# Designing a nanobody against a universal stress protein

A phenylalanine sits at the centre of this site on a universal stress protein from Pleurocapsales. It lies on a strand that offers backbone hydrogen bonds to a binder, beside a helix carrying both charged and hydrophobic side chains.

Target sequence: MFNKILVAIDYSPGSKQVFDQALSLAKADQGNLILLHVLSIEEDDPAITPYLRQRKDHCIHVDSRIMRRANEVYDQEWFAWKQQGIRILRHFTEQAIAGGISTEFSQITGHPGSTICEFAHSCHANVIVIGRSGHSGLKEMFLGSVSNYVIHYAPCSILLVHTPVLKSTSPQSIEKQIYA

Starting nanobody: QVQLVESGGALVQPGGSLRLSCAASGFTSPIEIVRWYRQAPGKEREWVAAIEIGGGSTTYEDSVKGRFTISRDDARNTVYLQMNSLKPEDTAVYYCAAEVLIDDGITGIITARIHWGQGTQVTVSS

In silico complex, binder last:
Amino acid sequence: MFNKILVAIDYSPGSKQVFDQALSLAKADQGNLILLHVLSIEEDDPAITPYLRQRKDHCIHVDSRIMRRANEVYDQEWFAWKQQGIRILRHFTEQAIAGGISTEFSQITGHPGSTICEFAHSCHANVIVIGRSGHSGLKEMFLGSVSNYVIHYAPCSILLVHTPVLKSTSPQSIEKQIYA
Amino acid sequence: QVQLVESGGALVQPGGSLRLSCAASGFTSPIEIVRWYRQAPGKEREWVAAIEIGGGSTTYEDSVKGRFTISRDDARNTVYLQMNSLKPEDTAVYYCAAEVLIDDGITGIITARIHWGQGTQVTVSS
């Protein structure tokens, strides 16, 4: 029986299906959900990359006023990204509670694959529910790398949720799928 | 030490009014959102209303919109649910729930804890 279910949630079109499958499993087993969103710190993350590239390129002679303004814009985008993740987590938590399932959530900054596995261990999850993307492209390959890592290193059972390939990844399309 | 105490549940006639209170004590982190839920016998718990503490924004489930009003009193650390035009369908145990975000600022971990009250019975009957 899966009585503690860790659900990996991200800002992607498939997250609603991942959550729905996890909720269905929790209802069937009278289990609890723990929702996890990992804020990625990987170098190719668009929210982090300009800041990391600047530091890596030995920002030795950048005018401090220019650096401060660049960091301010980066900090605002990072804060917005964090808040978007919190809103998604809240949305799914409210749906699960309305369905009679005890649910909590966490947002963790880190490398997605290792963070999911480490958090599953620390919270004693019985199963990890994650998505599998079939769409080509850089972000879809990155999400595939996360699921591949989790399959190799997870401390518990894994449920891979097949998500439909979407032709559009616009913010409006993603929002429509998450909040449907 | 963290505690939510609901009060104000009663037997009332259809068309009547009640005000429920949710008093919070022992919280060391700021409460982000307070929500009211209700559960009728044999049914799933359902969301009723929510108030964001920082911004004061309120939201309501469709069947109570216009009849129920959620509000807060920061001085008493209490959230209220004013229920007007009560119907037999509103009969339930009402629960408040407080969401707290725990962020130590060091580990990059933000965790939401949801604390529940014990519930207060509302019965709408002739």
């Amino acid at each position: 029986m899966f009585n503690k279910i860790l659900v990996a949630i991200d800002y992607s079109p498939g997250s609603k299906q991942v959550f729905d499958q996890a909720l269905s499993l929790a209802k069937a087993d009278q289990g609890n959900l723990i929702l996890l969103h990992v804020l990625s710190i990987e170098e190719d993350d668009p929210a982090i990359t300009p800041y990391l590239r600047q530091r890596k390129d030995h920002c030795i002679h950048v005018d401090s006023r220019i650096m401060r303004r660049a960091n301010e814009v980066y900090d605002q985008e990072w804060f917005a990204w964090k808040q978007q993740g919190i809103r998604i987590l809240r949305h799914f938590t409210e749906q699960a509670i309305a369905g009679g399932i005890s649910t909590e959530f966490s947002q963790i900054t880190g490398h997605p694959g290792s963070t999911i596995c480490e958090f599953a261990h620390s919270c004693h999850a019985n199963v990890i529910v994650i998505g599998r993307s079939g769409h080509s492209g850089l972000k879809e390959m990155f999400l595939g790398s996360v699921s591949n890592y989790v399959i190799h290193y997870a401390p518990c059972s894994i449920l891979l949720v097949h998500t439909p390939v979407l032709k559009s990844t616009s913010p409006q399309s993603i929002e429509k799928q998450i909040y449907a | 030490q963290v505690q939510l105490v609901e009060s104000g549940g009663a037997l009332v006639q259809p068309g009547g009014s009640l005000r429920l209170s949710c008093a919070a004590s022992g919280f060391t982190s700021p409460i982000e959102i307070v929500r009211w839920y209700r559960q009728a016998p044999g049914k799933e718990r359902e969301w009723v209303a929510a108030i964001e503490i920082g911004g004061g924004s309120t939201t309501y489930e469709d069947s109570v919109k216009g009849r129920f009003t959620i509000s807060r009193d920061d001085a008493r650390n209490t959230v209220y649910l004013q229920m007007n035009s009560l119907k037999p369908e509103d009969t339930a145990v009402y629960y408040c729930a407080a969401e707290v975000l725990i962020d130590d600022g060091i580990t990059g971990i933000i965790t939401a804890r949801i604390h529940w009250g014990q519930g207060t019975q509302v019965t709408v009957s002739s």

All structures and binding effects here are computed predictions, not laboratory measurements. Numbering runs sequentially along each chain, without an antibody scheme, and every change is made in the binder.

At the start, the binder's CDR3 loop runs along the strand, its Gly108, Ile110 and Ala112 making backbone hydrogen bonds with target Thr109, Gln107 and Phe105. Binder Arg35, Glu99 and Arg113 form salt bridges with target Glu94, Arg90 and Glu104. Each design is built from, and compared with, the best so far, called the working design.

## CDR3 along the strand

Q: What happens on changing glutamate 99 to methionine and alanine 112 to isoleucine?

A: Predicted affinity falls sharply, and no reliable pose emerges. Both original residues rest against target Phe105. Methionine cannot keep the salt bridge to target Arg90, and isoleucine may crowd the paired strands.

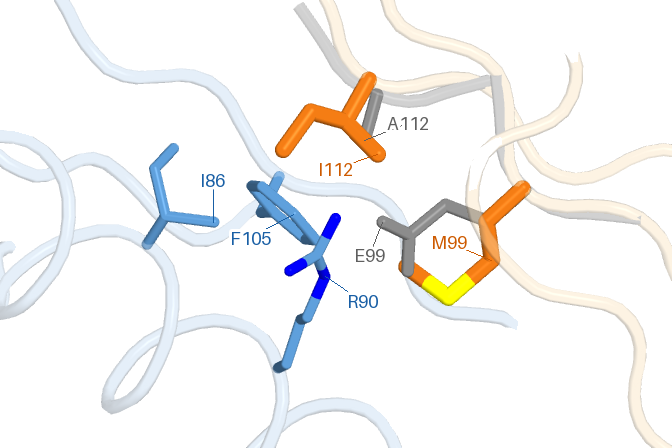
Alanine 112 to isoleucine and glutamate 99 to methionine are laid onto the earlier pose by target Ile86, Arg90 and Phe105, with old side chains gray, new ones orange and target residues blue. The close-ups each come from a single predicted structure, whose polar contacts are dashed; the text follows the consensus of the predictions, so the two can differ.

Q: What about glycine 108 to glutamine with alanine 112 to leucine?

A: Predicted affinity falls, leaving the binder's placement uncertain. Both positions bond to the target strand through their backbones, an arrangement that larger side chains might disturb.

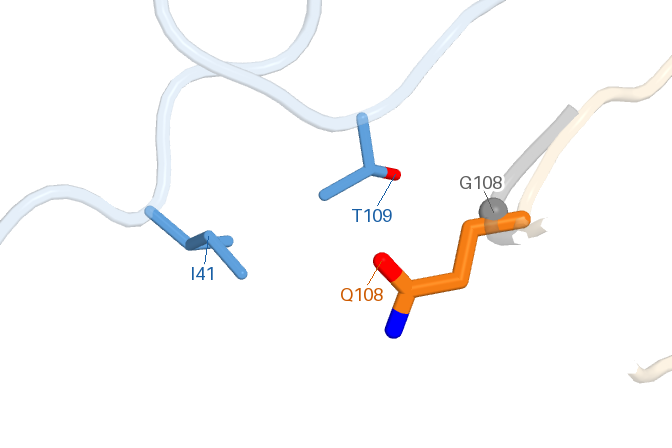
Glycine 108 to glutamine appears with target Ile41 and Thr109.

Q: How does isoleucine 109 to methionine fare with alanine 112 to isoleucine?

A: There is a large fall in predicted affinity. Binder Ile109 originally lies against target Ile108, and the new contacts cannot be assigned. Methionine is still hydrophobic, so bulk at 112 is the recurring suspect.

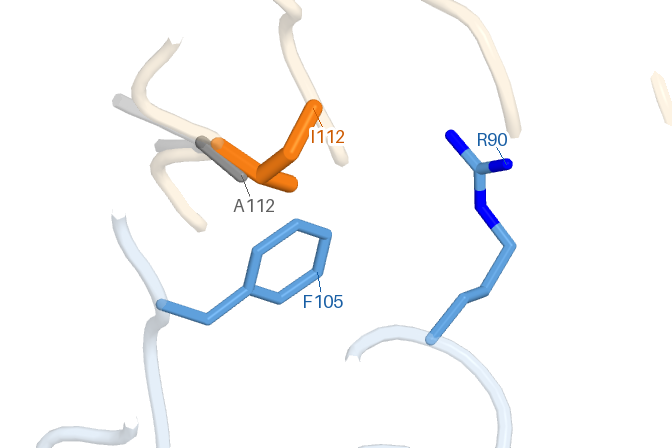
Alanine 112 to isoleucine appears with target Arg90 and Phe105.

## The charged helix and its surroundings

Q: What if arginine 35 and arginine 113 both change to asparagine?

A: Predicted affinity falls, with no dependable pose. Short, neutral asparagine cannot replace the salt bridges to target Glu94 and Glu104, and either loss could matter.

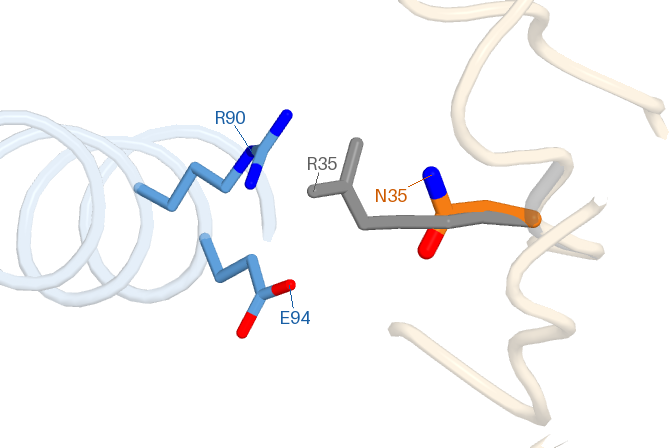
Arginine 35 to asparagine is laid onto the earlier pose by target Arg90 and Glu94.

Q: What comes of arginine 35 to tryptophan with leucine 101 to phenylalanine?

A: The design falls in predicted affinity. In CDR1, Trp35 touches target Arg90 and Glu94, trading the salt bridge for a hydrogen bond. Binder Phe101 keeps target Phe105 and adds Ile86, while binder Ile114 gains target Ile97. These added contacts do not explain the fall, though the lost charge pair might.

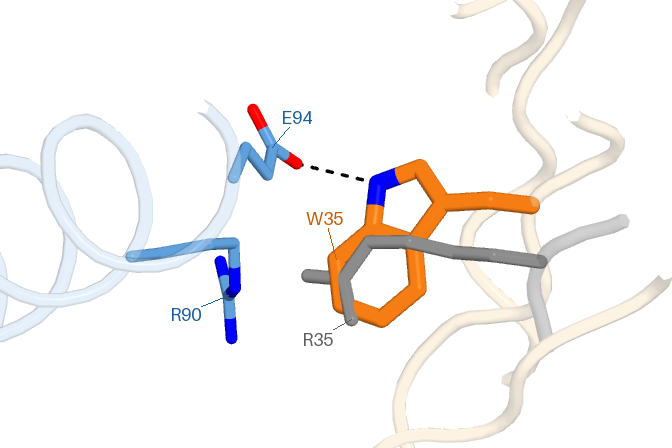
Arginine 35 to tryptophan is shown with target Arg90 and Glu94.

Q: And arginine 35 to tyrosine with isoleucine 109 to arginine?

A: Predicted affinity rises, and this becomes the working design. Tyr35 hydrogen-bonds to target Glu94, giving up the salt bridge but removing a positive charge near target Arg90. The long Arg109 keeps contact with target Ile108 and also reaches target Phe119. Either change could account for the gain.

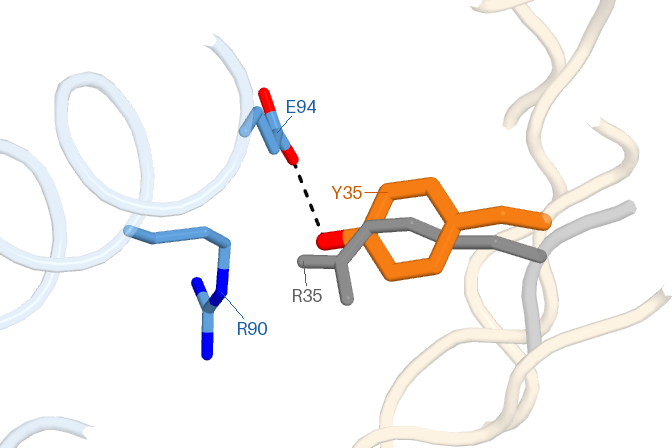
Arginine 35 to tyrosine is shown with target Arg90 and Glu94.

## Around target Phe105 and Arg90

Q: What follows from leucine 101 to asparagine and alanine 112 to valine?

A: Predicted affinity falls steeply, and the binder cannot be placed with confidence. Both original side chains touch target Phe105. Polar asparagine probably covers that ring poorly, while branched valine may not fit.

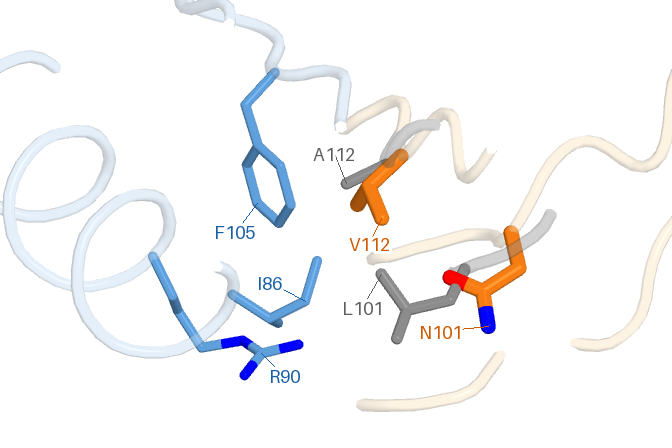
Alanine 112 to valine and leucine 101 to asparagine appear with target Ile86, Arg90 and Phe105.

Q: How about isoleucine 33 to aspartate with isoleucine 110 to phenylalanine?

A: This pair brings a large fall in predicted affinity and no trustworthy pose. Binder Ile33 leans on target Arg90, while Ile110 touches target Ile86 and bonds to the backbone of target Gln107. Aspartate might attract the arginine but sacrifices hydrophobic surface, and phenylalanine may be too bulky.

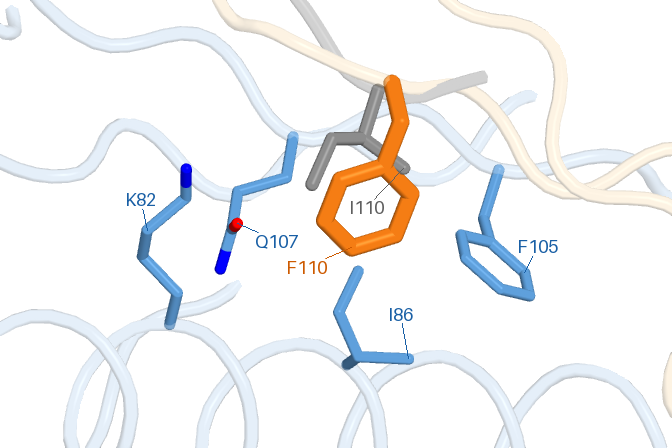
Isoleucine 110 to phenylalanine is laid onto the earlier pose by target Lys82, Ile86, Phe105 and Gln107.

Q: What does leucine 101 to phenylalanine do alongside alanine 112 to serine?

A: Predicted affinity falls sharply, and the new contacts are unresolved. Both changes enlarge side chains that meet target Phe105, suggesting limited room there. Serine's hydroxyl may also lack a partner.

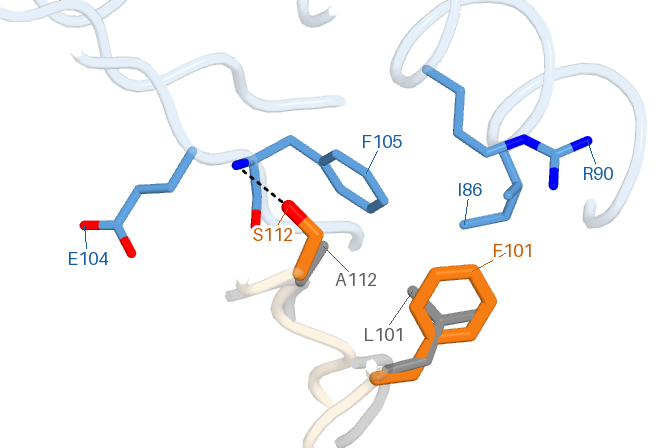
Alanine 112 to serine and leucine 101 to phenylalanine appear with target Ile86, Arg90, Glu104 and Phe105.

## Across helix and strand

Q: What happens with tyrosine 35 to arginine and arginine 109 to glutamate?

A: Predicted affinity falls. Arg35 regains its salt bridge to target Glu94, along with its closeness to the like-charged target Arg90. Glu109 still touches target Ile108 but loses target Phe119, a plausible cost.

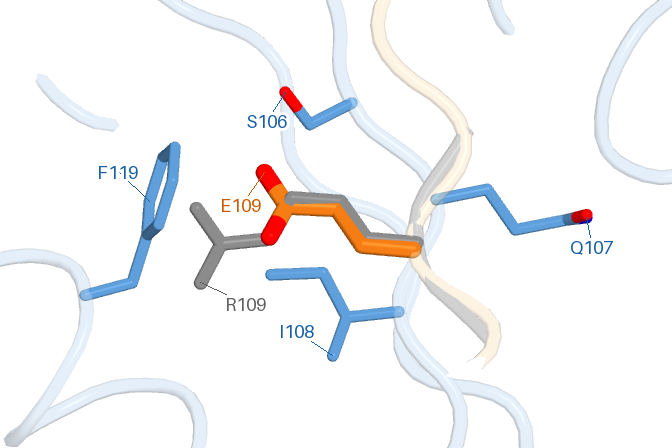
Arginine 109 to glutamate is shown with target Ser106, Gln107, Ile108 and Phe119.

Q: What if a design combines isoleucine 33 to phenylalanine, tyrosine 35 to tryptophan, threonine 111 to asparagine and alanine 112 to proline?

A: Predicted affinity falls a long way, without a reliable pose. The original residues contact target Arg90, Glu94, Ser106 and Phe105, respectively. Proline lacks a backbone amide hydrogen and could break the strand pairing, although any of the changes may contribute.

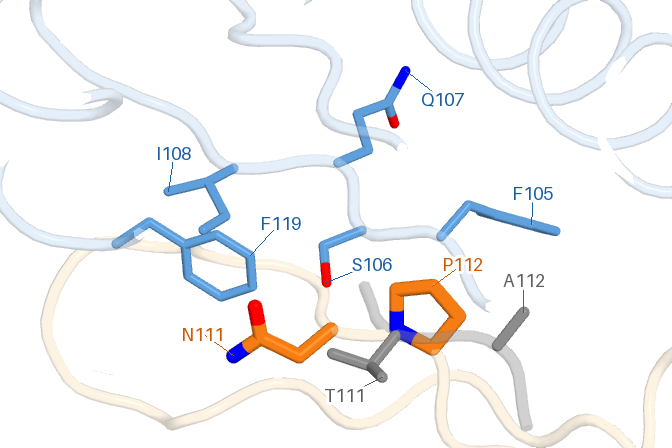
Alanine 112 to proline and threonine 111 to asparagine appear along target Phe105, Ser106, Gln107 and Ile108.

Q: How does tyrosine 35 to arginine fare with alanine 112 to glycine?

A: Predicted affinity rises, and both changes join Arg109 in the working design. Arg35 again forms a salt bridge with target Glu94, near target Arg90. Gly112 gives up alanine's packing against target Phe105 but keeps the backbone hydrogen bond, perhaps letting the strands settle more comfortably. Arg35 returns in both a rise and a fall, so its companions probably matter, though glycine's effect is not isolated.

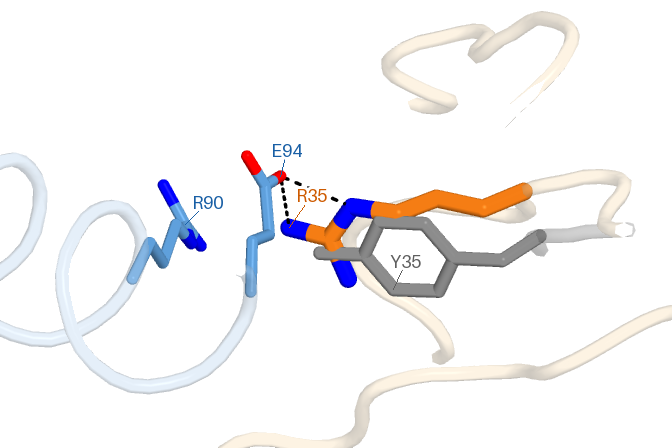
Tyrosine 35 to arginine is shown with target Arg90 and Glu94.

Q: What about glutamate 32 to lysine, isoleucine 33 to glutamine, isoleucine 110 to glutamine and isoleucine 114 to valine?

A: A steep fall in predicted affinity follows, with the pose uncertain. Binder Glu32 only grazes target Arg90, and Ile114 brushes target Thr93, Ile97 and Thr103. Lysine may repel that arginine, while the glutamines may weaken packing against it and the pairing with target Gln107.

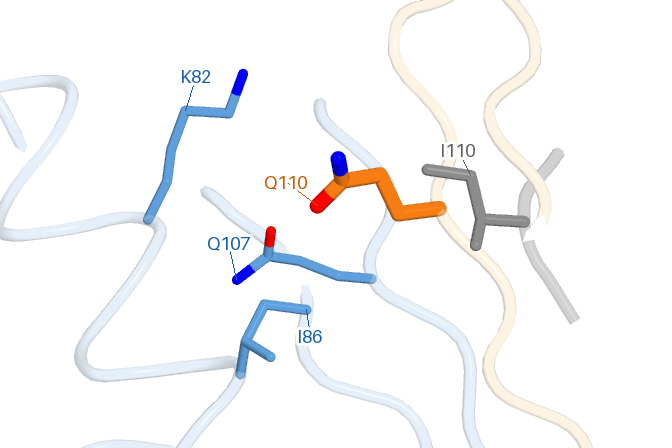
Isoleucine 110 to glutamine appears with target Lys82, Ile86 and Gln107.

Q: What comes of glutamate 99 to aspartate with threonine 111 to aspartate?

A: Predicted affinity falls sharply, and no clear pose remains. Asp99 keeps the charge but may be too short to reach target Arg90 and Phe105. Position 111 loses a strand-favoring residue that hydrogen-bonds to target Ser106.

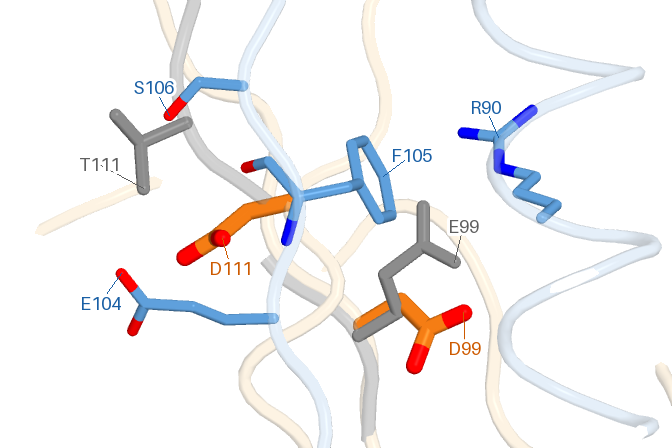
Glutamate 99 to aspartate and threonine 111 to aspartate are laid onto the earlier pose by target Arg90, Glu104, Phe105 and Ser106.

Q: And isoleucine 33 to leucine, arginine 35 to threonine, isoleucine 110 to asparagine and isoleucine 114 to leucine?

A: The fall in predicted affinity is large, and the new contacts are unknown. Threonine cannot form the salt bridge to target Glu94, and asparagine may support pairing with target Gln107 less well. The leucines alter the shapes facing target Arg90 and Ile97.

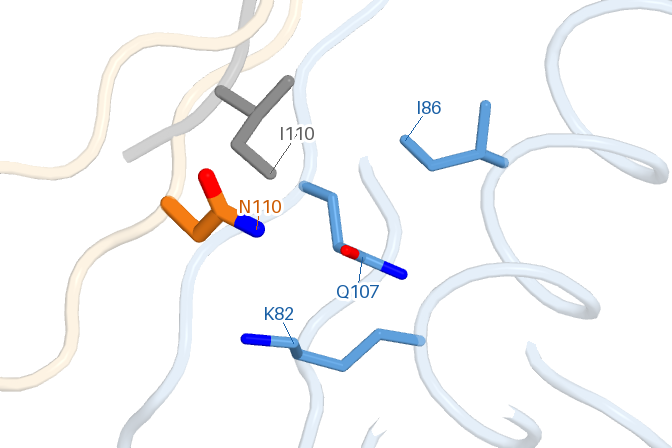
Isoleucine 110 to asparagine appears with target Lys82, Ile86 and Gln107.

## The rim of the interface

Q: What happens with serine 29 to tyrosine, glycine 55 to serine, isoleucine 106 to arginine and threonine 107 to valine?

A: Predicted affinity rises, and all four changes are kept. None of the original residues, spread across the three CDRs, touches the target steadily. Afterward only Val107 brushes target Ile108 and Thr109, while neighboring binder Gly108 recovers its starting backbone bond to target Thr109. Valine may steady this end of the strand, but the contacts say nothing about the other changes.

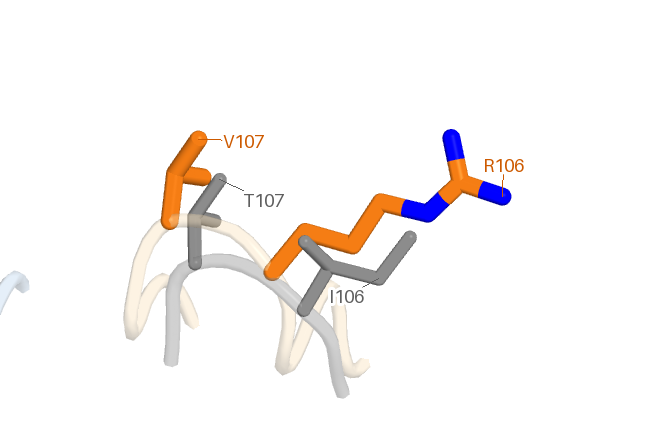
Threonine 107 to valine and isoleucine 106 to arginine are shown, with no target residue close enough to draw.

## The whole interface

This last design is the best overall, with predicted affinity far above the start and a moderately confident modelled interface. It differs from the starting nanobody by Tyr29, Ser55, Arg106, Val107, Arg109 and Gly112.

Final nanobody: QVQLVESGGALVQPGGSLRLSCAASGFTYPIEIVRWYRQAPGKEREWVAAIEIGSGSTTYEDSVKGRFTISRDDARNTVYLQMNSLKPEDTAVYYCAAEVLIDDGRVGRITGRIHWGQGTQVTVSS

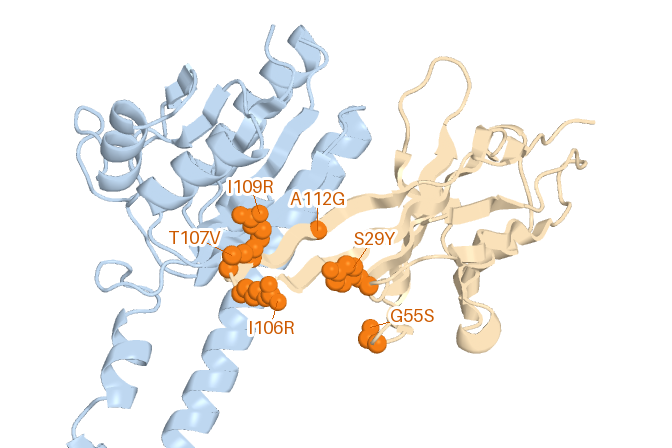
The final complex has the target in pale blue and the binder in pale orange, with side chains that differ from the start as orange spheres.

The predictions favor a binder whose positions 108, 110 and 112 pair their backbones with the target strand, using glycine, isoleucine and glycine. Alongside them, a long Arg109 reaches target Ile108 and Phe119, Thr111 hydrogen-bonds to target Ser106, and Arg113 meets target Glu104. Leucine at 101 covers target Phe105.

On the helix, they favor hydrophobic Ile33 and acidic Glu99 against target Arg90, arginine or possibly tyrosine at 35 for target Glu94, and the framework aromatics Tyr37 and Trp116 against target Ile97.

Because the changes come in groups, each preference is an inference. The most consistent warning is against anything larger than alanine at binder position 112. The predictions also discourage shortening or neutralizing Glu99, replacing Ile33, Leu101 or Ile110, and putting a short polar side chain at 35.